Design review of an antibody Fv against an antitoxin protein

The target was the antitoxin Xre/MbcA/ParS-like toxin-binding domain-containing protein from Gammaproteobacteria.

Target sequence: MKSEIDIEVAKKLFHKIASEWSLTAAEINALLGGTGDIDDRQLTEEDILKISTIAGIYGALQTLFVDESQWRGWVRKPNSDWNGLSALDVMISGKLEDIQKVRNYLSAWGEQHNL

Starting template, numbered sequentially along each chain: VH: EVQLLESGGGLVQPGGSLRLSCAASGFFLFGIAMTWVRQAPGKGLEWVSAISWDPSNTYYADSVKGRFTISRDNSKNTLYLQMNSLRAEDTAVYYCAKRQLNGSGIWGQGTMVTVSS VL: QSVLTQPPSASGTPGQSVSISCSGTYSNSENALINWYQQVPGTAPKLLIYANDKRRSGVPDRFSGSKSATSAFLAIGGLQSEDDADYYCSTYDNSLRRELFGGGTKLTVL

Backbone model:
């Protein structure tokens, strides 16, 4: 996967996503696999890739759904493809591969419609 | 407020080049599929090009393939259409649009490209 | 080549109903997802109907979409003067990997 997002754009986008998904501090820490404010720490290459992948999920949802109410709520909805877990439940392991699993799920959905 | 604003249109001679810009505000282009659609004066809508949401794929109408290149710059939150080897039949209003699963819900106002000697 | 066909014009008086058809030879009609756009002259198109029959938020409910095996339809009930515009259907052709637009229908309201 190629990353074309610069660090300052990534931070701004992550703050917007965190707000729109109503992420708690605990959820943010779980998602990134670390502690502390994203603005106050030195981001590793893996951190940037996680944030980029999350940004890709956010963008994909806005592409897959026409109405804001549909995409804003999606990450917390139980999903039968994950035995009732939500996408957020899958991602808060903090492992990049689990975040990528959610992104790949949306990619497969979009590929059925050539997005 | 979510908006798209095209620019870079104008009068150009056949064989010339132009680069159209589409600046997004109120949302980030990263992770978003985008499209260009044109409309010749008095004519219907014609799909021109699209870029996929993970930007790994670009798509072009046969009439522009090899001459036009779609791209984006995430740091400037701007979509581009590089148009080379322009022909009279490329004369149109060019719209950028946010592509969604079924259609395009957000469009720019358009920028006019006129290819004439 | 795949084509979406619309009547070039349609007309009605305020209060009447009108239906605009969209048909094509390119796709499996059962799987095609048809969108409808309104374009007021001098402005960008606006998405009215997506996925055959889903009305975009904010579009008046007098606009509706439907699809049969071979054709899609935009129905406009209770015509109003502001409905005087051009209307386009579109679909994504999976085999050609491109979006197709119908030729457009000019709707004249009295």
């Amino acid at each position: 996967m190629k990353s074309e997002i610069d660090i300052e754009v990534a931070k701004k986008l992550f703050h917007k996503i965190a707000s729109e998904w109503s992420l708690t501090a605990a959820e943010i820490n779980a998602l990134l696999g670390g502690t502390g404010d994203i603005d106050d720490r030195q981001l590793t290459e893996e951190d940037i890739l996680k944030i980029s992948t999350i940004a890709g999920i956010y963008g994909a949802l806005q592409t897959l759904f026409v109405d804001e109410s549909q995409w804003r709520g999606w990450v917390r909805k139980p999903n039968s493809d994950w035995n009732g877990l939500s996408a957020l439940d899958v991602m808060i392991s903090g492992k990049l591969e689990d975040i990528q699993k959610v992104r790949n799920y949306l990619s497969a959905w979009g590929e059925q419609h050539n997005l | 407020e979510v908006q798209l604003l095209e620019s870079g249109g104008g009068l150009v001679q056949p064989g010339g080049s132009l680069r159209l810009s589409c600046a997004a505000s109120g949302f980030f282009l990263f992770g978003i599929a985008m499209t260009w659609v044109r409309q010749a004066p008095g004519k219907g809508l014609e799909w021109v090009s699209a870029i996929s949401w993970d930007p790994s794929n670009t798509y072009y109408a046969d009439s522009v393939k090899g001459r036009f290149t779609i791209s984006r710059d995430n740091s400037k939150n701007t979509l581009y259409l590089q148009m080379n080897s322009l022909r009279a039949e490329d004369t149109a209003v060019y719209y950028c649009a946010k592509r969604q699963l079924n259609g395009s819900g957000i469009w720019g106002q358009g920028t006019m490209v006129t290819v004439s000697s | 080549q795949s084509v979406l066909t619309q009547p070039p014009s349609a007309s009605g008086t305020p209060g009447q109903s009108v239906s605009i058809s969209c048909s094509g030879t390119y796709s499996n009609s059962e799987n095609a997802l048809i969108n409808w756009y309104q374009q007021v002259p001098g402005t960008a198109p606006k998405l009215l109907i997506y996925a055959n029959d889903k009305r975009r938020s904010g579009v008046p409910d007098r606009f509706s979409g439907s699809k049969s095996a071979t054709s899609a339809f935009l129905a406009i009930g209770g015509l109003q003067s502001e409905d005087d515009a051009d209307y386009y259907c579109s679909t994504y052709d999976n085999s050609l990997r491109r979006e197709l637009f119908g030729g457009g229908t000019k709707l004249t309201v009295l």

All structures and binding effects were computed, not measured.

1. Heavy-chain D54G/R99L/Q100N was predicted to weaken binding sharply. Heavy-chain R99 had hydrogen-bonded to the target backbone at N114, and heavy-chain Q100 at Q62 and F65, while heavy-chain D54 only grazed target R103. Leucine cannot form side-chain hydrogen bonds and asparagine has less reach than glutamine, but the variant could not be placed reliably and no single change could be blamed.

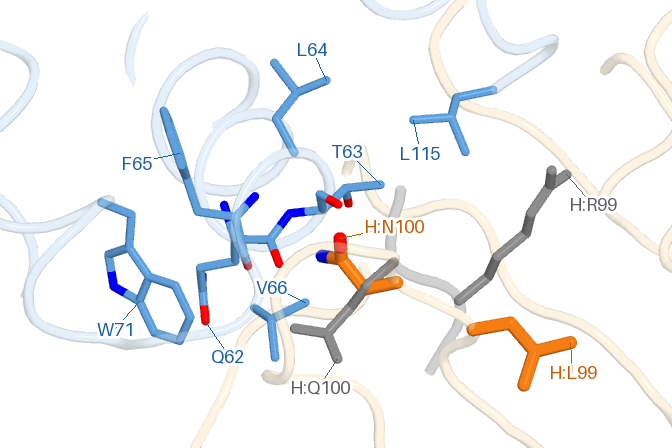
Heavy-chain R99L/Q100N overlaid on the template pose near target Q62, F65 and L115, with old side chains gray, new ones orange and target residues blue. Here and below, any dashes link polar atoms that lie close in one sampled model; the discussion ignores those that don't recur across predictions.

2. Heavy-chain F30N was expected to reduce affinity greatly. The phenylalanine had rested against target I5, L13 and A55. No dependable binding mode emerged, but a small polar amide probably suited this hydrophobic patch poorly.

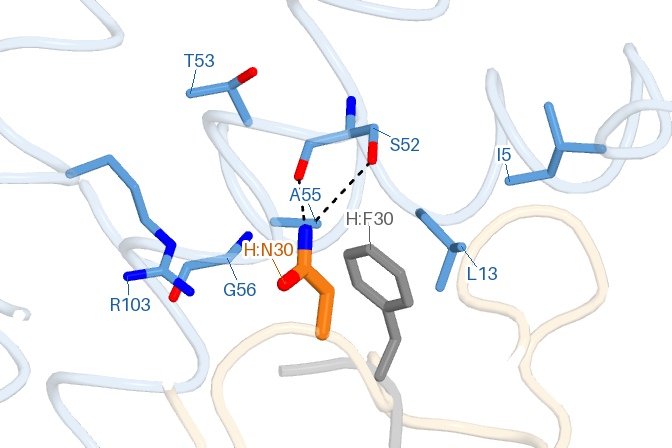
Heavy-chain F30N beside target I5, L13 and A55.

3. With light-chain Y50W, predicted binding was much weaker. This framework tyrosine had lain against target V66. The larger indole may not have fitted, although the variant's placement was too uncertain to tell.

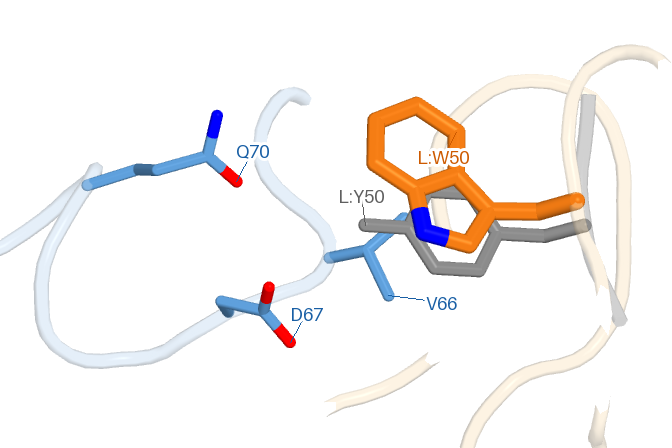
Light-chain Y50W near target V66, D67 and Q70.

4. Heavy-chain T58I/L101Y was predicted to strengthen binding and became the template. In CDR-H3, Y101 kept the backbone hydrogen bond to target T63 and the packing against L64 and L115, while trading target H113 for W109. Heavy-chain position 58 made no lasting contact before or after. The broader ring was therefore the likelier contributor, though it was not tested alone. The gain came despite lost hydrogen bonds to target N114 and F65.

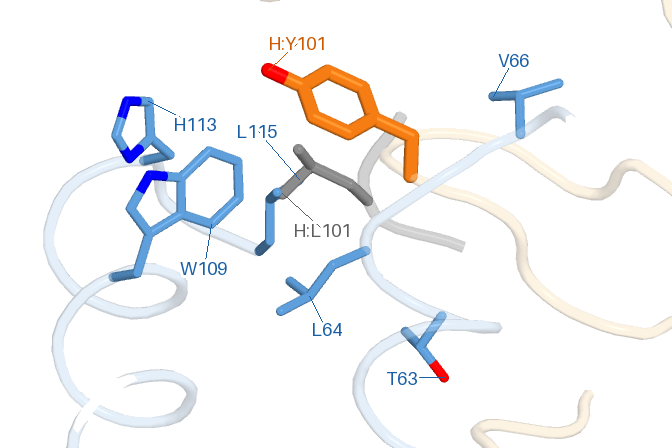
Heavy-chain L101Y among target T63, L64, W109, H113 and L115.

5. Heavy-chain G31V/W53T markedly reduced expected affinity. In CDR-H2, tryptophan had covered target A60, T63 and L64, whereas threonine held no stable contact. The valine in CDR-H1 met target Y58 and G59, but the antibody shifted and heavy-chain F30 left target I5 and A55. The missing ring, the bulk replacing glycine, or both could have been responsible.

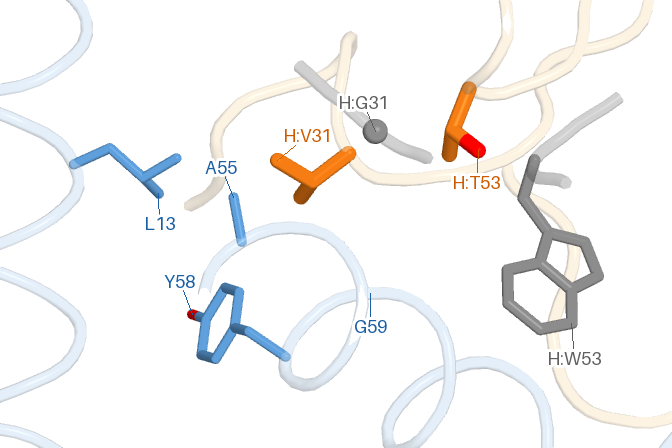
Heavy-chain G31V/W53T near target A55, Y58 and G59, with the template overlaid on the new pose.

6. Heavy-chain R99L with light-chain S57R was predicted to weaken binding severely. The original arginine had packed against target L115, while the serine only brushed target D67. Without a trustworthy model of the complex, the contacts could not explain the loss.

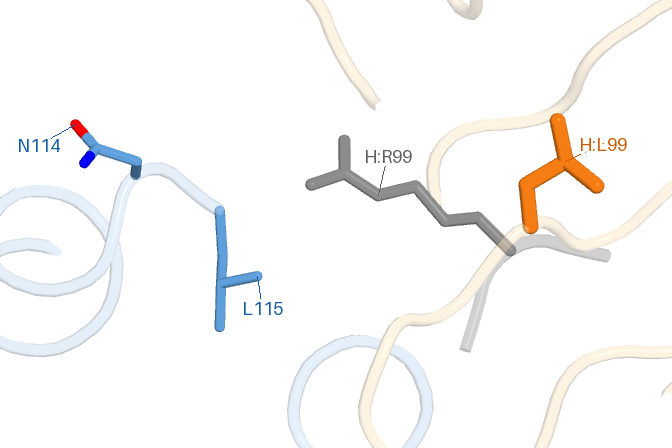
Heavy-chain R99L overlaid on the template pose beside target N114 and L115.

7. For heavy-chain F30Y/R99K/Y101L, expected affinity fell steeply. The new tyrosine lost target I5, the lysine no longer packed against target L115, and the restored leucine kept its backbone bond but lacked contact with target W109 and L115. Heavy-chain W53 also left target L64. Thinner packing at several sites plausibly added up.

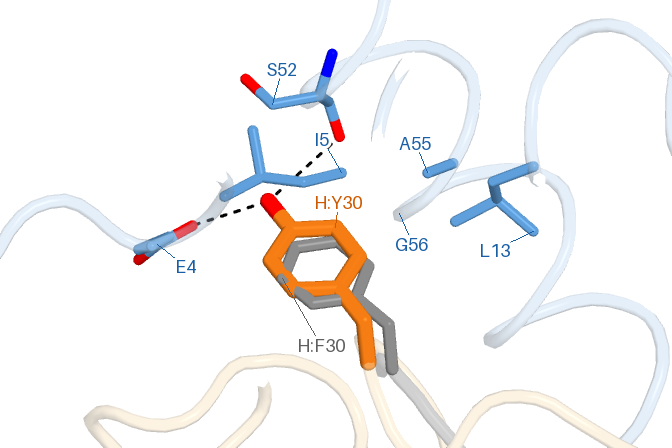
Heavy-chain F30Y near target I5, L13 and A55.

8. Combining heavy-chain R99Y with light-chain Y50W/R56L was expected to reduce affinity substantially. The heavy-chain arginine had contacted target L115, and both light-chain residues had contacted target V66. The new contacts were uncertain, but light-chain Y50W might have been enough to cause the loss, given variant 3.

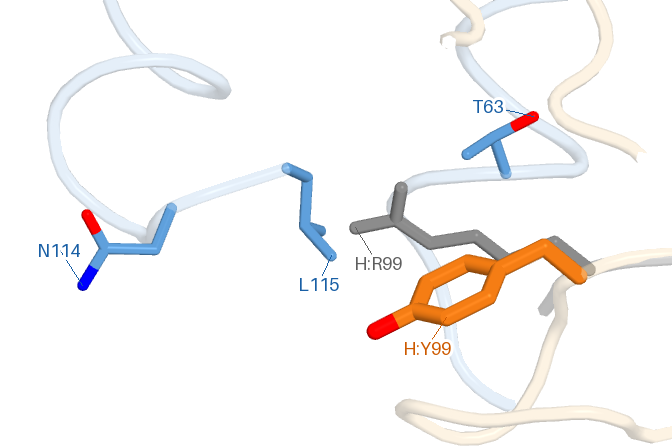
Heavy-chain R99Y beside target T63, N114 and L115.

9. Heavy-chain F27Q was predicted to weaken binding greatly. The phenylalanine's faint contact with target Q62 did not explain this, and the variant had no reliable placement. The ring may instead have supported the shape of CDR-H1, as aromatic residues here often do.

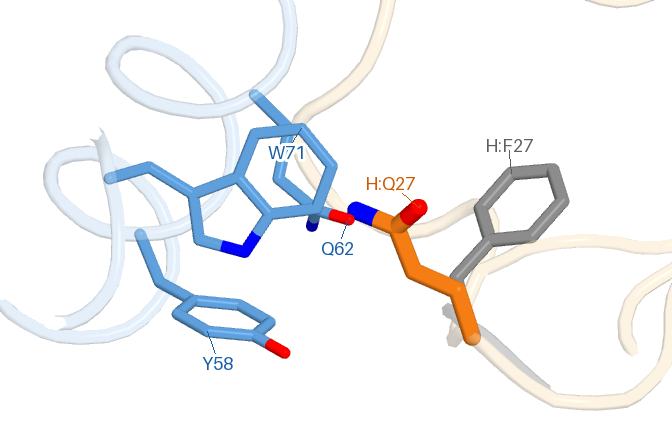
Heavy-chain F27Q overlaid on the template pose near target Y58, Q62 and W71.

10. Heavy-chain W53Y was expected to enhance affinity and was carried forward. Y53 preserved the packing against target A60, T63 and L64, and added hydrogen bonds through its backbone to target R103 and to the backbone of target L115. Heavy-chain A33 also settled against target T63, although heavy-chain Q100 lost a bond to the target V66 backbone. A smaller ring with a hydroxyl apparently suited this partly polar site.

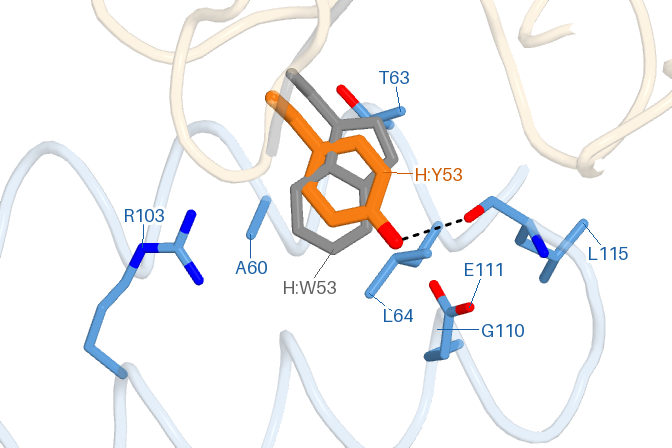
Heavy-chain W53Y among target A60, T63, L64, R103 and L115.

11. Heavy-chain F30Y/K98R left predicted binding about the same, so the template stood. The tyrosine kept target L13 and A55, gave up I5 and hydrogen-bonded to the target S52 backbone, perhaps an even trade. The arginine, like the lysine, only skimmed the target, while heavy-chain Y101 regained target W109. This suggested that heavy-chain F30Y alone did not account for variant 7.

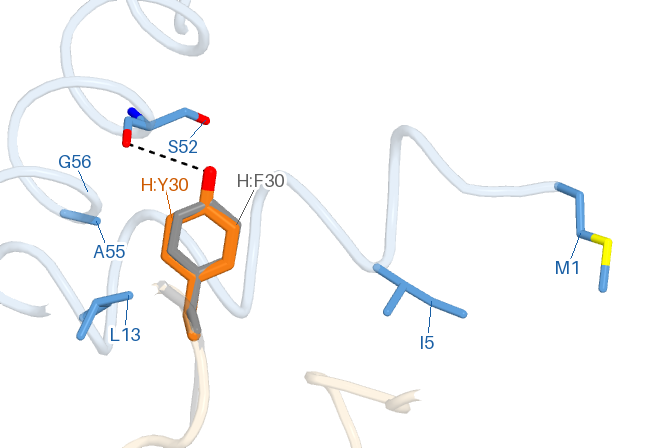
Heavy-chain F30Y beside target I5, L13, S52 and A55.

12. Heavy-chain K98L with light-chain Y50V brought a large drop in expected affinity. The valine still reached target V66, but the leucine made no persistent contact and heavy-chain I32 lost target Q62. Valine may have covered too little surface, or the lysine, despite its marginal contact, may have helped organize the loops.

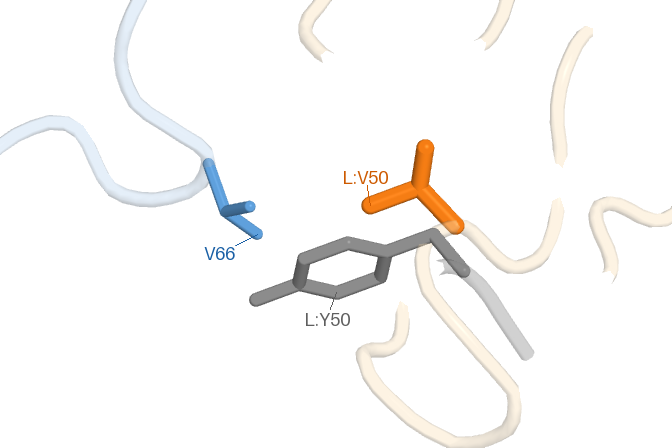
Light-chain Y50V beside target V66.

13. Heavy-chain D54E was predicted to leave binding essentially unchanged and was not kept. Where aspartate had hardly reached target R103, the longer glutamate formed a salt bridge with it and a hydrogen bond to target S107. The cost of removing water from these polar groups may have offset the new bonds.

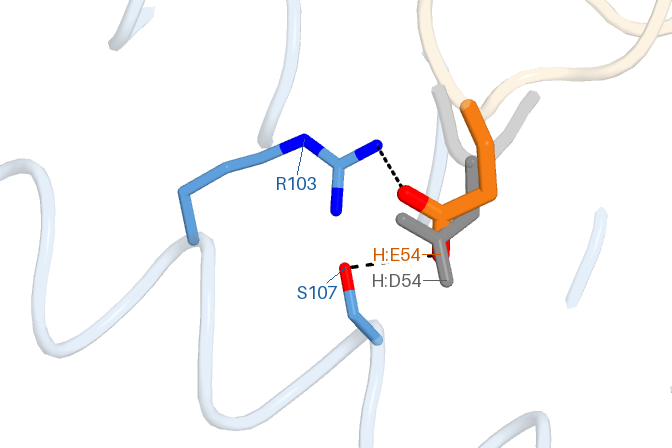
Heavy-chain D54E near target R103 and S107.

14. Heavy-chain I32V/D54E with light-chain R97K was predicted to strengthen binding and became the template. The valine kept isoleucine's contacts with target G59 and Q62, and the glutamate again engaged target R103 and S107. In CDR-L3, lysine formed a salt bridge with target E111, which arginine had only grazed. Heavy-chain K98 and Q100 gained bonds to the target backbone at Q62 and V66, and light-chain Y92 met target L115. Since the glutamate alone had been neutral, the gain probably involved one or both of the other changes.

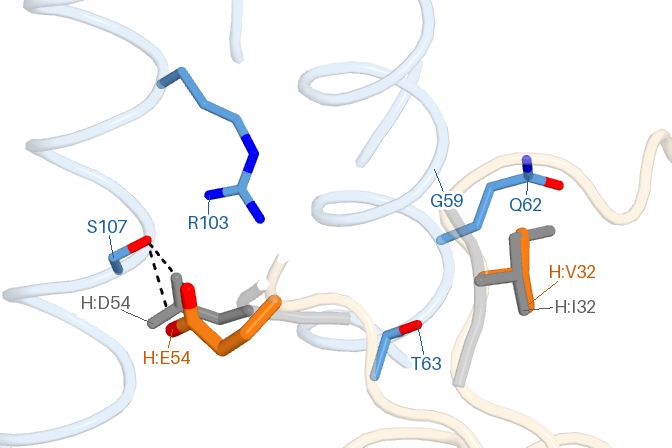
Heavy-chain I32V/D54E with target G59, Q62, R103 and S107.

15. Heavy-chain E54N made little difference to expected affinity, and the template kept glutamate. Asparagine gave up the bonds to target R103 and S107, and heavy-chain Q100 lost its bond to target V66. As in variant 13, this salt bridge seemed to contribute little overall.

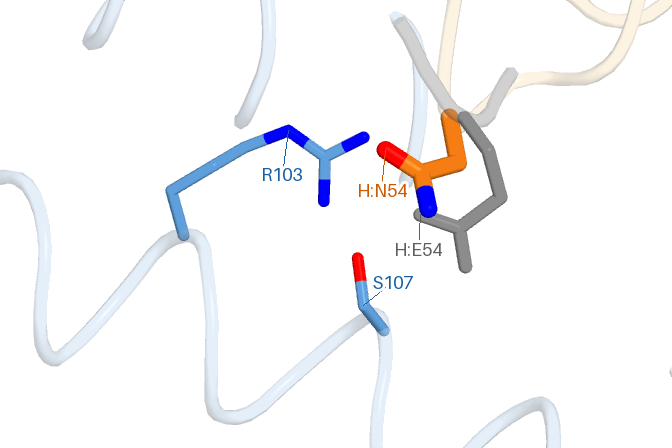
Heavy-chain E54N near target R103 and S107.

16. Light-chain R56I was predicted neither to strengthen nor to weaken binding appreciably, and was not adopted. Both side chains made only glancing contact with target V66, which may explain the tolerance. A backbone hydrogen bond appeared between heavy-chain G31 and target A60 without evident benefit.

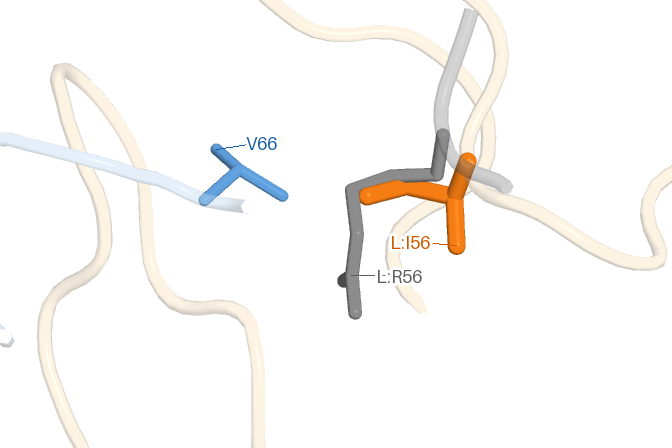
Light-chain R56I beside target V66.

The best design was variant 14, which carried heavy-chain I32V/W53Y/D54E/T58I/L101Y and light-chain R97K. Its interface was modelled with confidence, and it was predicted to bind far more strongly than the starting template.

Final sequence: VH: EVQLLESGGGLVQPGGSLRLSCAASGFFLFGVAMTWVRQAPGKGLEWVSAISYEPSNIYYADSVKGRFTISRDNSKNTLYLQMNSLRAEDTAVYYCAKRQYNGSGIWGQGTMVTVSS VL: QSVLTQPPSASGTPGQSVSISCSGTYSNSENALINWYQQVPGTAPKLLIYANDKRRSGVPDRFSGSKSATSAFLAIGGLQSEDDADYYCSTYDNSLKRELFGGGTKLTVL

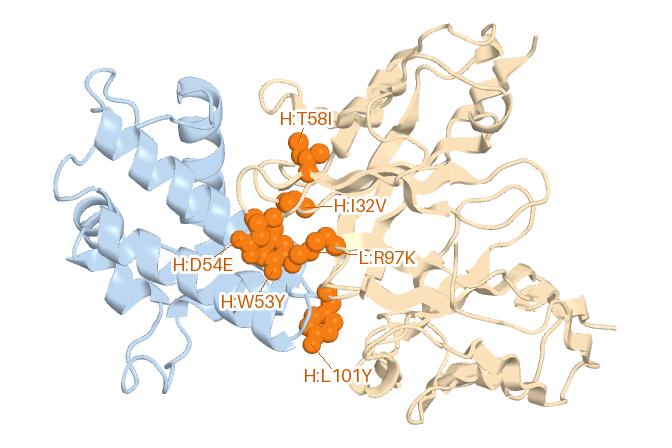
The final complex, with the target pale blue, the antibody pale orange and side chains that differ from the start shown as orange spheres.

Overall, the predictions favored aromatic rings on the target's hydrophobic surfaces. Heavy-chain F28 and F30 covered the patch around target L13, heavy-chain Y53 and Y101 gathered around target T63 and L115, and light-chain Y50 met target V66. Of the retained changes, only heavy-chain W53Y showed a benefit in isolation.

Around these rings, the favored design had a compact valine at heavy-chain 32, hydrogen bonds from heavy-chain K98, Q100 and Y101 to the target backbone, and light-chain K97 paired with target E111. Heavy-chain 54 accepted aspartate, glutamate or asparagine, so an added salt bridge did not itself mean higher predicted affinity. Light-chain 56 tolerated isoleucine.

The predictions argued against polar amides at heavy-chain 27 or 30 and tryptophan at light-chain 50. Every variant replacing heavy-chain R99 also fared poorly, as did heavy-chain G31V/W53T and heavy-chain K98L with light-chain Y50V, although these warnings rested on combined changes.